Substitutions in a nanobody against a Streptomyces gamma carbonic anhydrase family protein

The surface covered by this nanobody lies near the C-terminus of its target, a gamma carbonic anhydrase family protein from Streptomyces. It is largely helical and acidic, with arginines and a leucine set among the carboxylates and several loops alongside.

Target sequence: MIHHYQGRVPDVSPTAYVAPSADLIGAVTVADQASIWFQAVLRADQNEIRIGARSNVQDGTVIHCDTSQWHGRPVVIGEDVTIGHKVHLHGCTIGDRCVVGSGSVVMDGADLPPYTFVAVGSVVRPNYSPKPGMLLVGNPARALRPLTDDERDYIERASDSYLDLAKNYSERTD

Starting nanobody: DVQLQASGGGSVQAGGSLRLSCVASQNINSFDSVGWYRQVPGSQRERVALISNYGTRYAGSVEGRFTISRDNAKNSIYLQMNNLKPEDSAVYYCRARGSGKYWGQGTQVTVSS

Here is the predicted structure of the unmutated complex.
Amino acid sequence: MIHHYQGRVPDVSPTAYVAPSADLIGAVTVADQASIWFQAVLRADQNEIRIGARSNVQDGTVIHCDTSQWHGRPVVIGEDVTIGHKVHLHGCTIGDRCVVGSGSVVMDGADLPPYTFVAVGSVVRPNYSPKPGMLLVGNPARALRPLTDDERDYIERASDSYLDLAKNYSERTD
Amino acid sequence: DVQLQASGGGSVQAGGSLRLSCVASQNINSFDSVGWYRQVPGSQRERVALISNYGTRYAGSVEGRFTISRDNAKNSIYLQMNNLKPEDSAVYYCRARGSGKYWGQGTQVTVSS
């Protein structure tokens, strides 16, 4: 559901898919071919949330950010990113071609460079920024090792699979 | 058993152009995706350009300067590289992916300032 808030209106590309049970509030931008899945909540009532092209935000994920007046930061998600189920993102930046595994938490000021893979159930602490191309694991998450070629390939395939799913869901007749 | 043969590398001054070619030993229509990757010593390979069922994609650093294409009749994949910069210097690899993943041998591109 699209919610206006204090003159801020979600800006959703015509080619994006937003599930009926997702809630987008305020200054949310959803770029071309991106998808927002069931029961996701993107609440941009104090700052902005930007979802890059071909990125997916899976079921039950919650995204929020604090006002810049209190040093809060927007949530910026790059292109070809996969945000798994029931993820919590708060005031963070996620670069292109990242995966944030289901059930993970990514906190304020975290800055994930391209090809970061956050393992399921990990907690990325505030202001953390690893080198590009790393697997992050744990609570608090640490850079365990560089991604393998297969893991980089998985990231690319995961994004592509959600393009196909989003197209199929967009073409449903009620 | 799929073999990919890359060629077209060389030395060029900044601002110049090169065209990389990659010839496959079998019909490239059988692959889900074909693309070009590059690697600088000490780093992992990075994707430069890709053709897949979902369209053509480019790394942000090369968008507008590089063009990937394919010629199915010649089983060939091309990378046209224009306005080359020193940071484009790398070994370039073609890749095809279908039931398996297949890599060409690299071709060196060196861009001098």
């Amino acid at each position: 559901m699209i919610h206006h808030y204090q003159g801020r209106v979600p800006d959703v590309s015509p080619t994006a898919y937003v599930a009926p049970s997702a809630d987008l509030i305020g200054a949310v931008t959803v770029a071309d071919q991106a998808s927002i899945w069931f029961q996701a909540v993107l609440r941009a009532d104090q700052n902005e949330i930007r979802i890059g092209a071909r990125s997916n935000v899976q079921d039950g994920t919650v995204i929020h950010c604090d006002t810049s007046q209190w040093h809060g930061r927007p949530v910026v998600i790059g292109e070809d990113v996969t945000i798994g189920h029931k993820v919590h993102l708060h005031g963070c930046t996620i670069g292109d071609r990242c995966v944030v595994g289901s059930g993970s938490v990514v906190m304020d000021g975290a800055d994930l460079p391209p090809y970061t893979f956050v393992a399921v159930g990990s907690v990325v602490r505030p202001n953390y920024s690893p080198k590009p191309g790393m697997l992050l694991v744990g609570n608090p998450a640490r850079a365990l090792r560089p991604l393998t070629d297969d893991e980089r390939d998985y990231i690319e395939r995961a994004s592509d699979s959600y393009l196909d799913l989003a197209k199929n869901y967009s073409e449903r007749t009620d | 058993d799929v073999q990919l043969q890359a060629s077209g590398g060389g030395s060029v001054q900044a601002g110049g152009s090169l065209r990389l070619s990659c010839v496959a030993s079998q019909n490239i229509n059988s692959f889900d995706s074909v693309g070009w990757y590059r690697q600088v010593p000490g780093s992992q390979r990075e994707r430069v350009a890709l053709i897949s069922n979902y369209g053509t994609r480019y790394a942000g650093s090369v968008e507008g300067r590089f063009t990937i294409s394919r010629d199915n009749a010649k089983n060939s994949i091309y990378l046209q590289m224009n306005n080359l910069k020193p940071e484009d210097s790398a070994v370039y690899y073609c890749r095809a992916r279908g039931s398996g993943k297949y890599w060409g041998q690299g071709t060196q591109v060196t861009v001098s300032s």

All structures and binding outcomes described here are computational predictions, and none was measured. Residues are numbered sequentially along each chain, without an antibody numbering scheme. Each mutant was compared with its parent, the best design up to that point. The starting nanobody had no reliably modelled binding position, so its contacts were unknown.

The first mutant carried three substitutions in CDR2: S to R at position 52, Y to K at position 54 and R to G at position 57. It was disfavored by the calculation. Its position on the target was as uncertain as the parent's, leaving no contacts to explain the result.

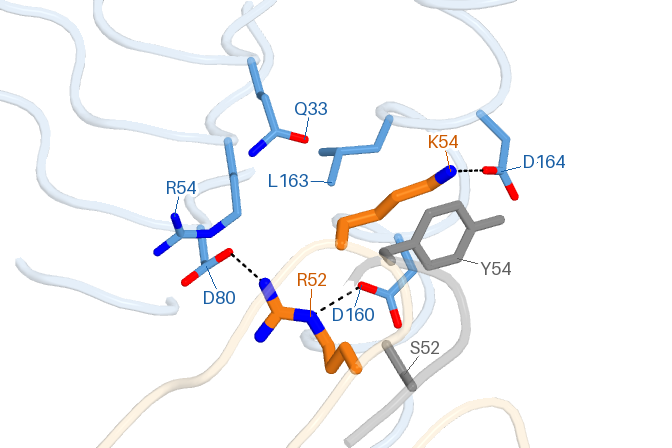
S to R at position 52 and Y to K at position 54 near target Q33, R54, D80, D160, L163 and D164, with old side chains gray, new ones orange and target residues blue. Each close-up shows one of several predicted models, with close polar atoms joined by dashes; some don't hold up in repeat predictions, and the text doesn't count them.

The next mutant changed only S to I at position 52, replacing a small polar side chain with a branched hydrophobic one. This was predicted to be deleterious. Again no dependable complex emerged to suggest why, and the starting nanobody remained the parent.

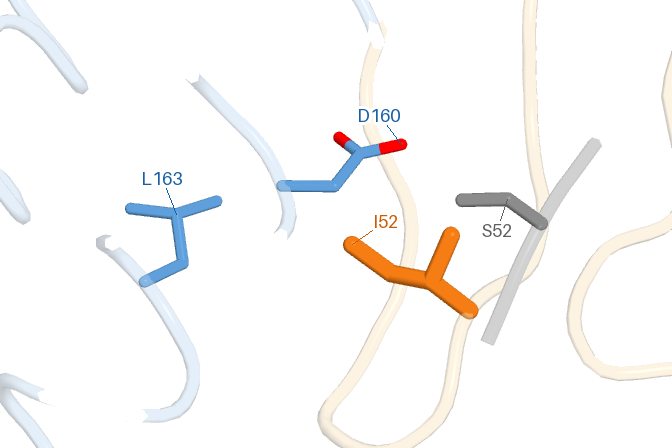
S to I at position 52, with target D160 and L163.

In CDR3, K to M at position 101 exchanged a charged side chain for a neutral one of similar length. The modelled interface improved, and this mutant became the parent. The nanobody now took up a defined position, with M101 lying against target D149 and D153. Lysine might have seemed the natural partner for aspartates, but this site apparently accepted an uncharged packing surface more readily.

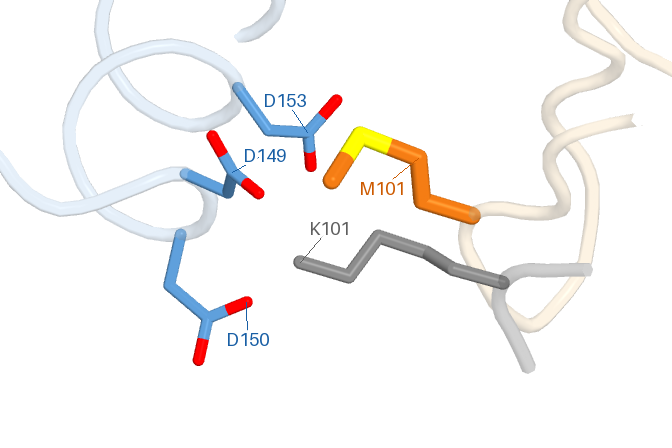
K to M at position 101, with target D149, D150 and D153.

Three substitutions followed together: R to K at position 57, R to Q at position 95 and G to K at position 100. The nanobody's R57 had formed salt bridges with target D80 and D160 while resting against target R54, despite the like charges of the two arginines. Its R95 had paired with target D153 and E156, and G100 had no lasting contact. The combination was predicted to destabilize the complex greatly, and the nanobody could no longer be placed reliably. Disturbed salt bridges were a plausible cause, though no single substitution could be blamed.

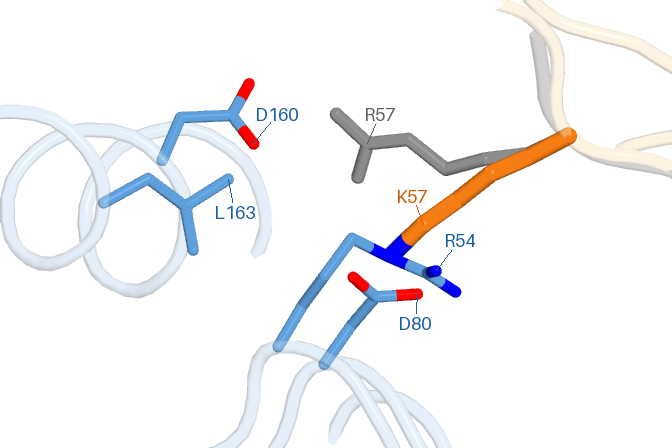
R to K at position 57, shown in the parent's pose with target R54, D80, D160 and L163.

Y to H at position 54 altered a CDR2 residue that had packed against target D160, L163 and D164, with hydrogen bonds to D164 and the backbone of D160. The substitution was predicted to be neutral and was not kept. Histidine gave up the D160 contacts but still touched L163 and hydrogen-bonded to D164, suggesting that a smaller polar ring could do the essential work.

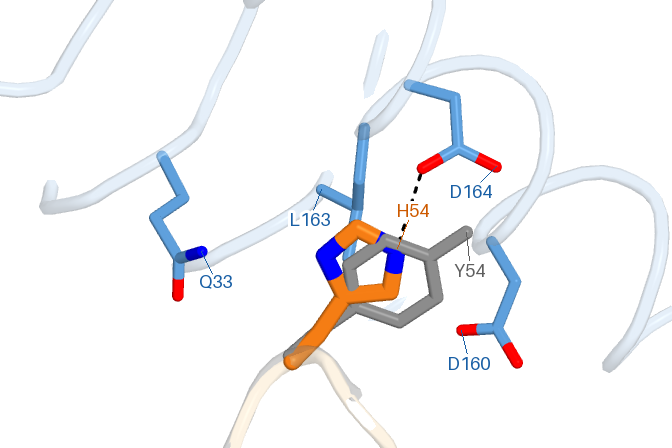
Y to H at position 54, with target Q33, D160, L163 and D164.

M to Y at position 101 put an aromatic ring where methionine had lain against target D149 and D153. The calculation strongly disfavored it. No well-defined complex remained, so the contacts could not show why tyrosine was unsuitable in this parent.

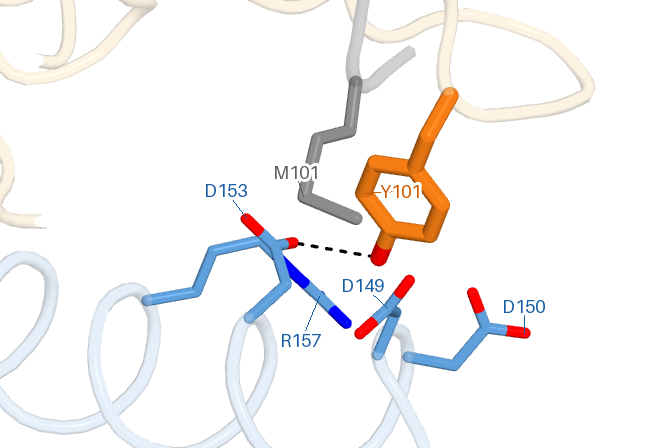
M to Y at position 101, with target D149, D150, D153 and R157.

Another mutant combined Y to V at position 54, R to M at position 97 and G to I at position 100. Y54 had engaged target D160, L163 and D164, while G100 had no steady partner. The nanobody's R97 had formed salt bridges with target D153, E156 and D160 and lain against the like-charged R157. The modelled interface deteriorated sharply, leaving the binding position uncertain. Hydrophobic side chains cannot supply hydrogen bonds or salt bridges, which probably mattered on so charged a surface.

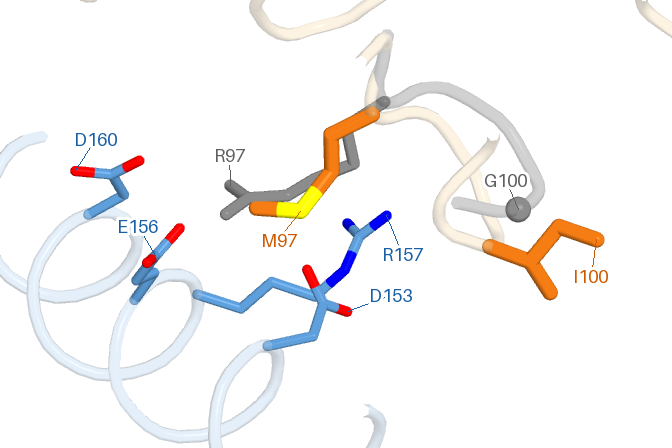
R to M at position 97 and G to I at position 100, shown in the parent's pose with target D153, E156, R157 and D160.

Y to H at position 54 and M to Y at position 101 were then combined with G to D at position 100. In the parent, Y54 touched target D160, L163 and D164, M101 touched D149 and D153, and G100 had no regular contact. This mutant was strongly favored by the calculation and became the parent.

H54 packed against target D160 and L163 and hydrogen-bonded to D164. Y101 lay across target D149, D150 and D153, with hydrogen bonds to both the side chain and backbone of D150. D100 only grazed target R157, and the nanobody's R97 lost its salt bridge to D153. Since histidine alone had been neutral and tyrosine alone strongly disfavored, the gain apparently depended on context. D100 may have helped shape the loop, but it was never tested alone.

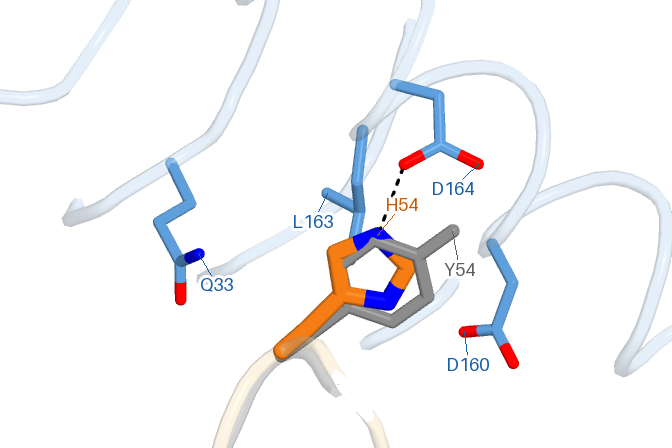
Y to H at position 54, with target Q33, D160, L163 and D164.

CDR3 next received R to K at position 95, R to F at position 97 and D to Q at position 100. R95 had paired with target D153 and E156, R97 had paired with D160 and rested on R157, and D100 had brushed R157. Together the changes were predicted to be highly deleterious, and no trustworthy placement was found. Losing both arginines probably weakened the pairing with the acidic helix, although the change at position 100 could also have contributed.

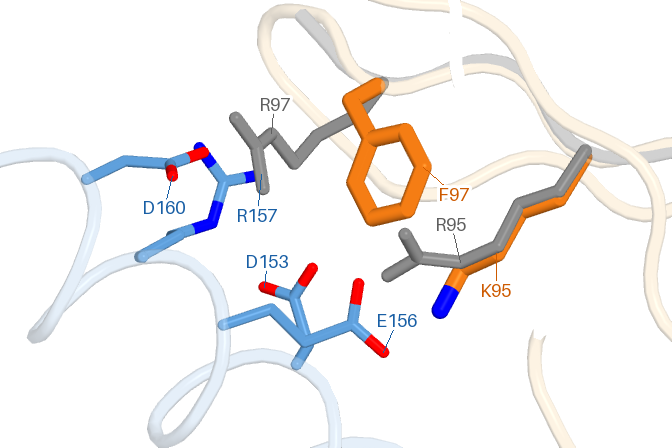
R to K at position 95 and R to F at position 97, shown in the parent's pose with target D153, E156, R157 and D160.

Y to L at position 101 replaced the residue that spanned target D149, D150 and D153 and hydrogen-bonded to D150. The modelled interface deteriorated markedly. Leucine touched only D153, and the backbone of nanobody G98 lost its hydrogen bond to target R157. Nanobody Q44 gained a hydrogen bond to the backbone of target L147, and nanobody R97 recovered its salt bridge to D153, but these apparently could not make up for tyrosine's reach and polar tip.

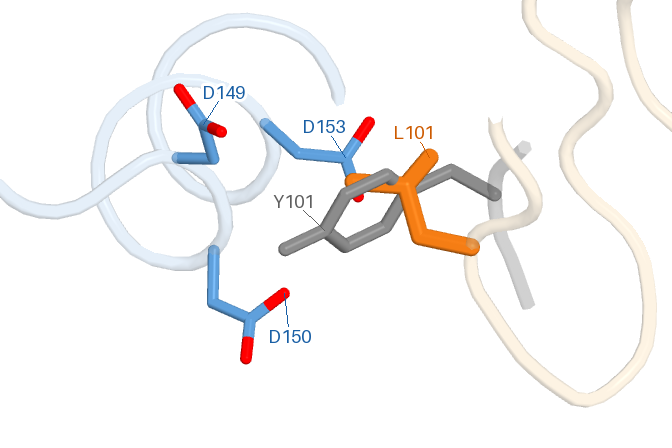
Y to L at position 101, with target D149, D150 and D153.

H to R at position 54 came with G to Y at position 98 and Y to V at position 101. H54 had contacted target D160, L163 and D164, the G98 backbone had hydrogen-bonded to R157, and Y101 had covered D149, D150 and D153. The calculation heavily disfavored this mutant and gave it no clear position. Valine could not reproduce tyrosine's hydrogen bonds, and a bulky residue at position 98 may have distorted the loop, but the effects were inseparable.

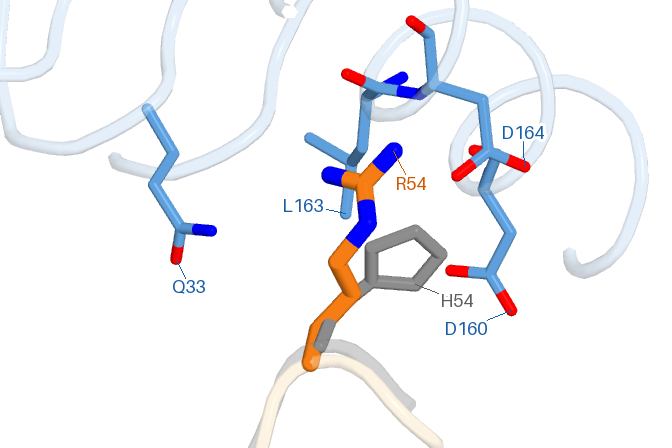
H to R at position 54, shown in the parent's pose with target Q33, D160, L163 and D164.

H to W at position 54 enlarged the ring that packed against target D160 and L163 and hydrogen-bonded to D164. It was predicted to destabilize the complex severely, and the placement became unreliable. Tyrosine and histidine had both been accommodated here, so tryptophan's fused rings may have been too broad or have misplaced the hydrogen-bond donor.

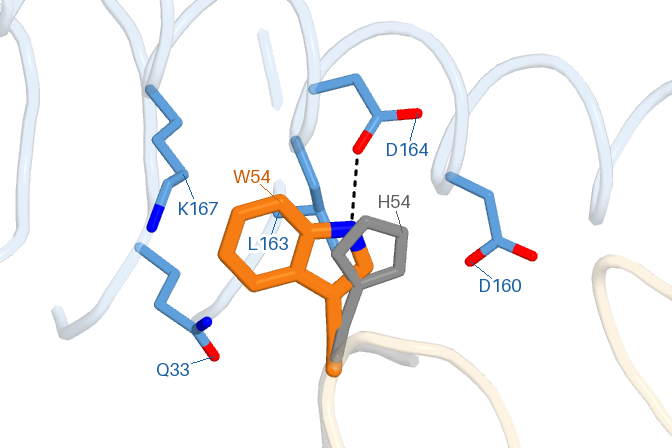
H to W at position 54, with target Q33, D160, L163, D164 and K167.

The next mutant carried R to D at position 57, R to S at position 97 and Y to R at position 101. R57 had paired with target D80 and D160, R97 with D160, and Y101 had hydrogen-bonded to D150. A large deleterious effect was predicted, and the nanobody adopted a different pose. D57 packed against and hydrogen-bonded to target Y115 and formed a salt bridge with R152, while S97 just reached target R54. R101 paired with target D160 and D164 and touched L163. New charge pairs thus formed, but seemingly made a poorer fit than the original arrangement.

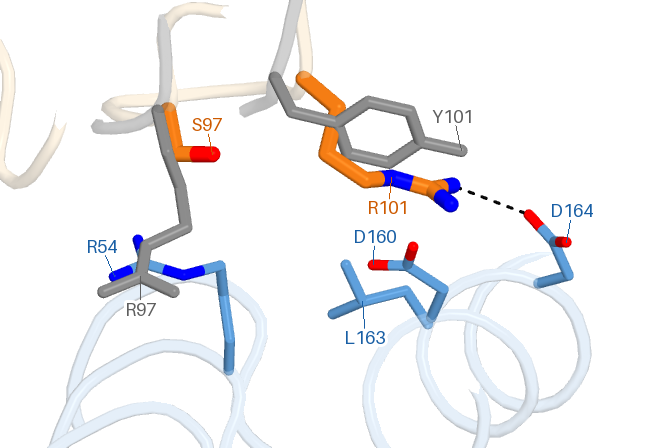
R to S at position 97 and Y to R at position 101, shown in the mutant's pose with target R54, D160, L163 and D164.

Y to F at position 101 removed only the hydroxyl from the residue that packed on target D149, D150 and D153 and hydrogen-bonded to D150. The mutant was strongly disfavored by the calculation. Phenylalanine lay against target D153 and R157, without the bonds to D150. Nanobody R45 gained packing and a salt bridge with target D149, while H54 lost its packing on D160. In this parent, the hydroxyl appeared to hold the ring in place.

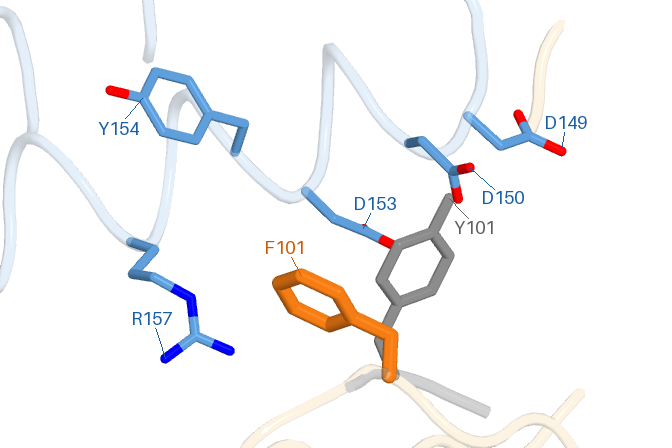
Y to F at position 101, with target D149, D150, D153, Y154 and R157.

H to D at position 54 and R to T at position 57 were joined by Y to L at position 101. The original residues had bonded, respectively, to target D164, to D80 and D160, and to D150. The modelled interface deteriorated greatly, with no settled binding position. Leucine alone had already been costly, and CDR2 probably compounded this by losing an arginine and bringing a carboxylate toward the target's aspartates.

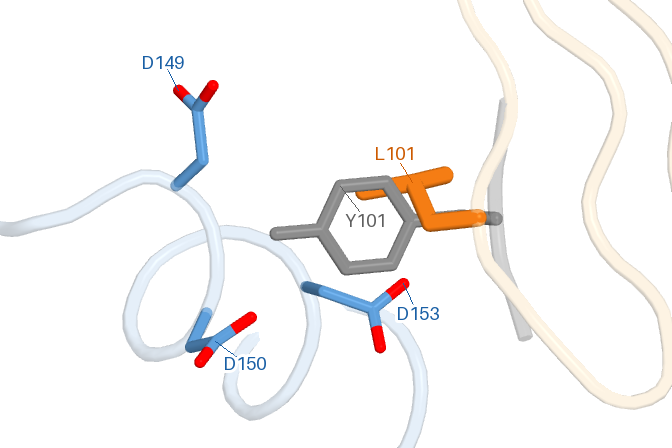
Y to L at position 101, shown in the parent's pose with target D149, D150 and D153.

Another combination was H to K at position 54, R to Y at position 57 and R to Q at position 97. H54 had contacted target D160, L163 and D164, and both arginines had formed salt bridges with D160, R57 also reaching D80. This was predicted to be very deleterious, and the complex was poorly defined. A lysine at position 54 apparently could not compensate for the positive charges removed elsewhere.

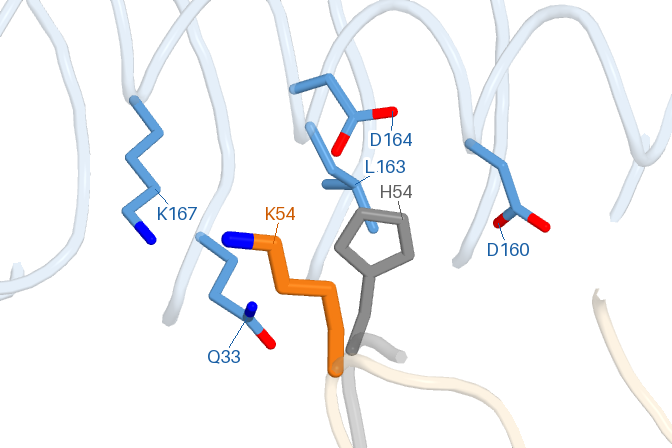
H to K at position 54, shown in the parent's pose with target Q33, D160, L163, D164 and K167.

R to P at position 57 changed only the residue that bridged target D80 and D160 and rested against target R54. The calculation strongly disfavored it and could not place the nanobody with confidence. Proline removes the charge and constrains the backbone, and either could have been responsible.

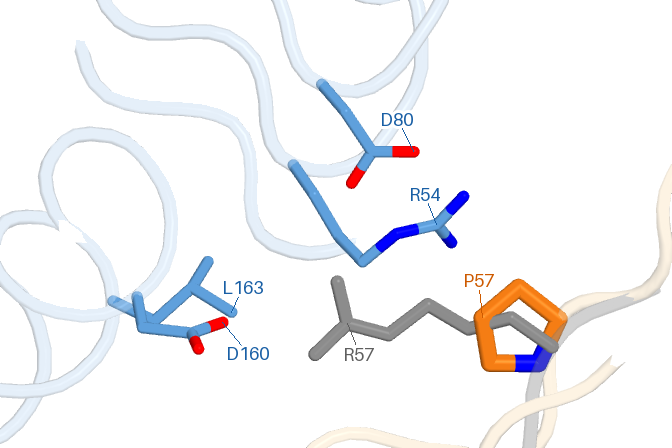
R to P at position 57, with target R54, D80, D160 and L163.

R to K at position 57 kept a positive charge on the residue that had paired with target D80 and D160. It was predicted to destabilize the complex greatly, again leaving no reliable placement. Charge alone therefore seemed insufficient. Arginine's broad, flat guanidinium group can span separate carboxylates and lie against another arginine, such as target R54, in a way that lysine's amine cannot readily match.

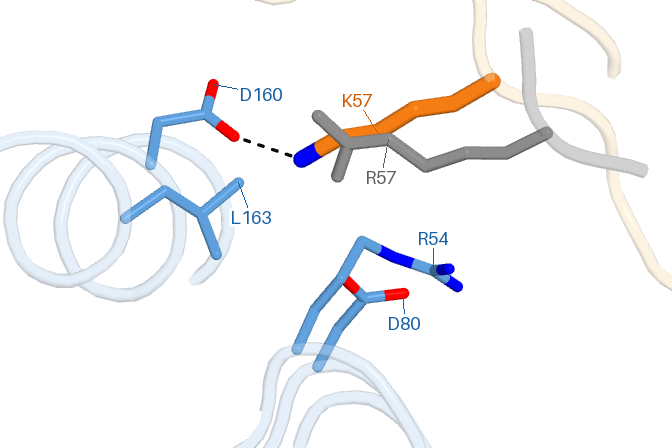
R to K at position 57, with target R54, D80, D160 and L163.

The best design overall carried Y to H at position 54, G to D at position 100 and K to Y at position 101, the last by way of methionine. It had a confidently modelled interface and was strongly favored over the starting nanobody by the calculation.

Final nanobody: DVQLQASGGGSVQAGGSLRLSCVASQNINSFDSVGWYRQVPGSQRERVALISNHGTRYAGSVEGRFTISRDNAKNSIYLQMNNLKPEDSAVYYCRARGSDYYWGQGTQVTVSS

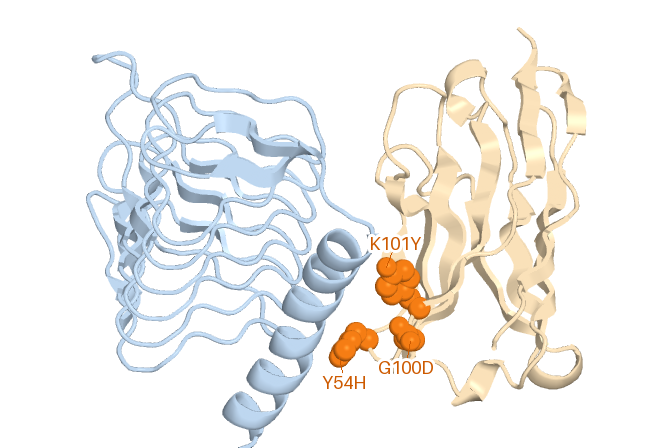
The whole final complex, with the target pale blue, the nanobody pale orange and side chains that differ from the start as orange spheres.

For this target, the predictions favor arginines facing the acidic surface, with polar rings toward either end of the helix. Nanobody position 57 called for arginine to bridge target D80 and D160. R95 paired with target D153 and E156, and R97 with D160, though these two were only ever changed alongside other residues. Position 101 favored tyrosine, hydrogen-bonded to target D150, but only in the company of H54 and D100. Position 54 suited histidine, or tyrosine in the earlier parent, to cover target L163 and bond to D164.

Other modelled contacts came from the G98 backbone, bonded to target R157, and from the unaltered framework: Y37 met target E156, Q44 and R45 met R152, and R47 paired with D80 and E156. The predictions argue against lysine or proline at position 57, tryptophan at position 54, leucine or phenylalanine in place of Y101, and combinations that strip arginines from CDR3.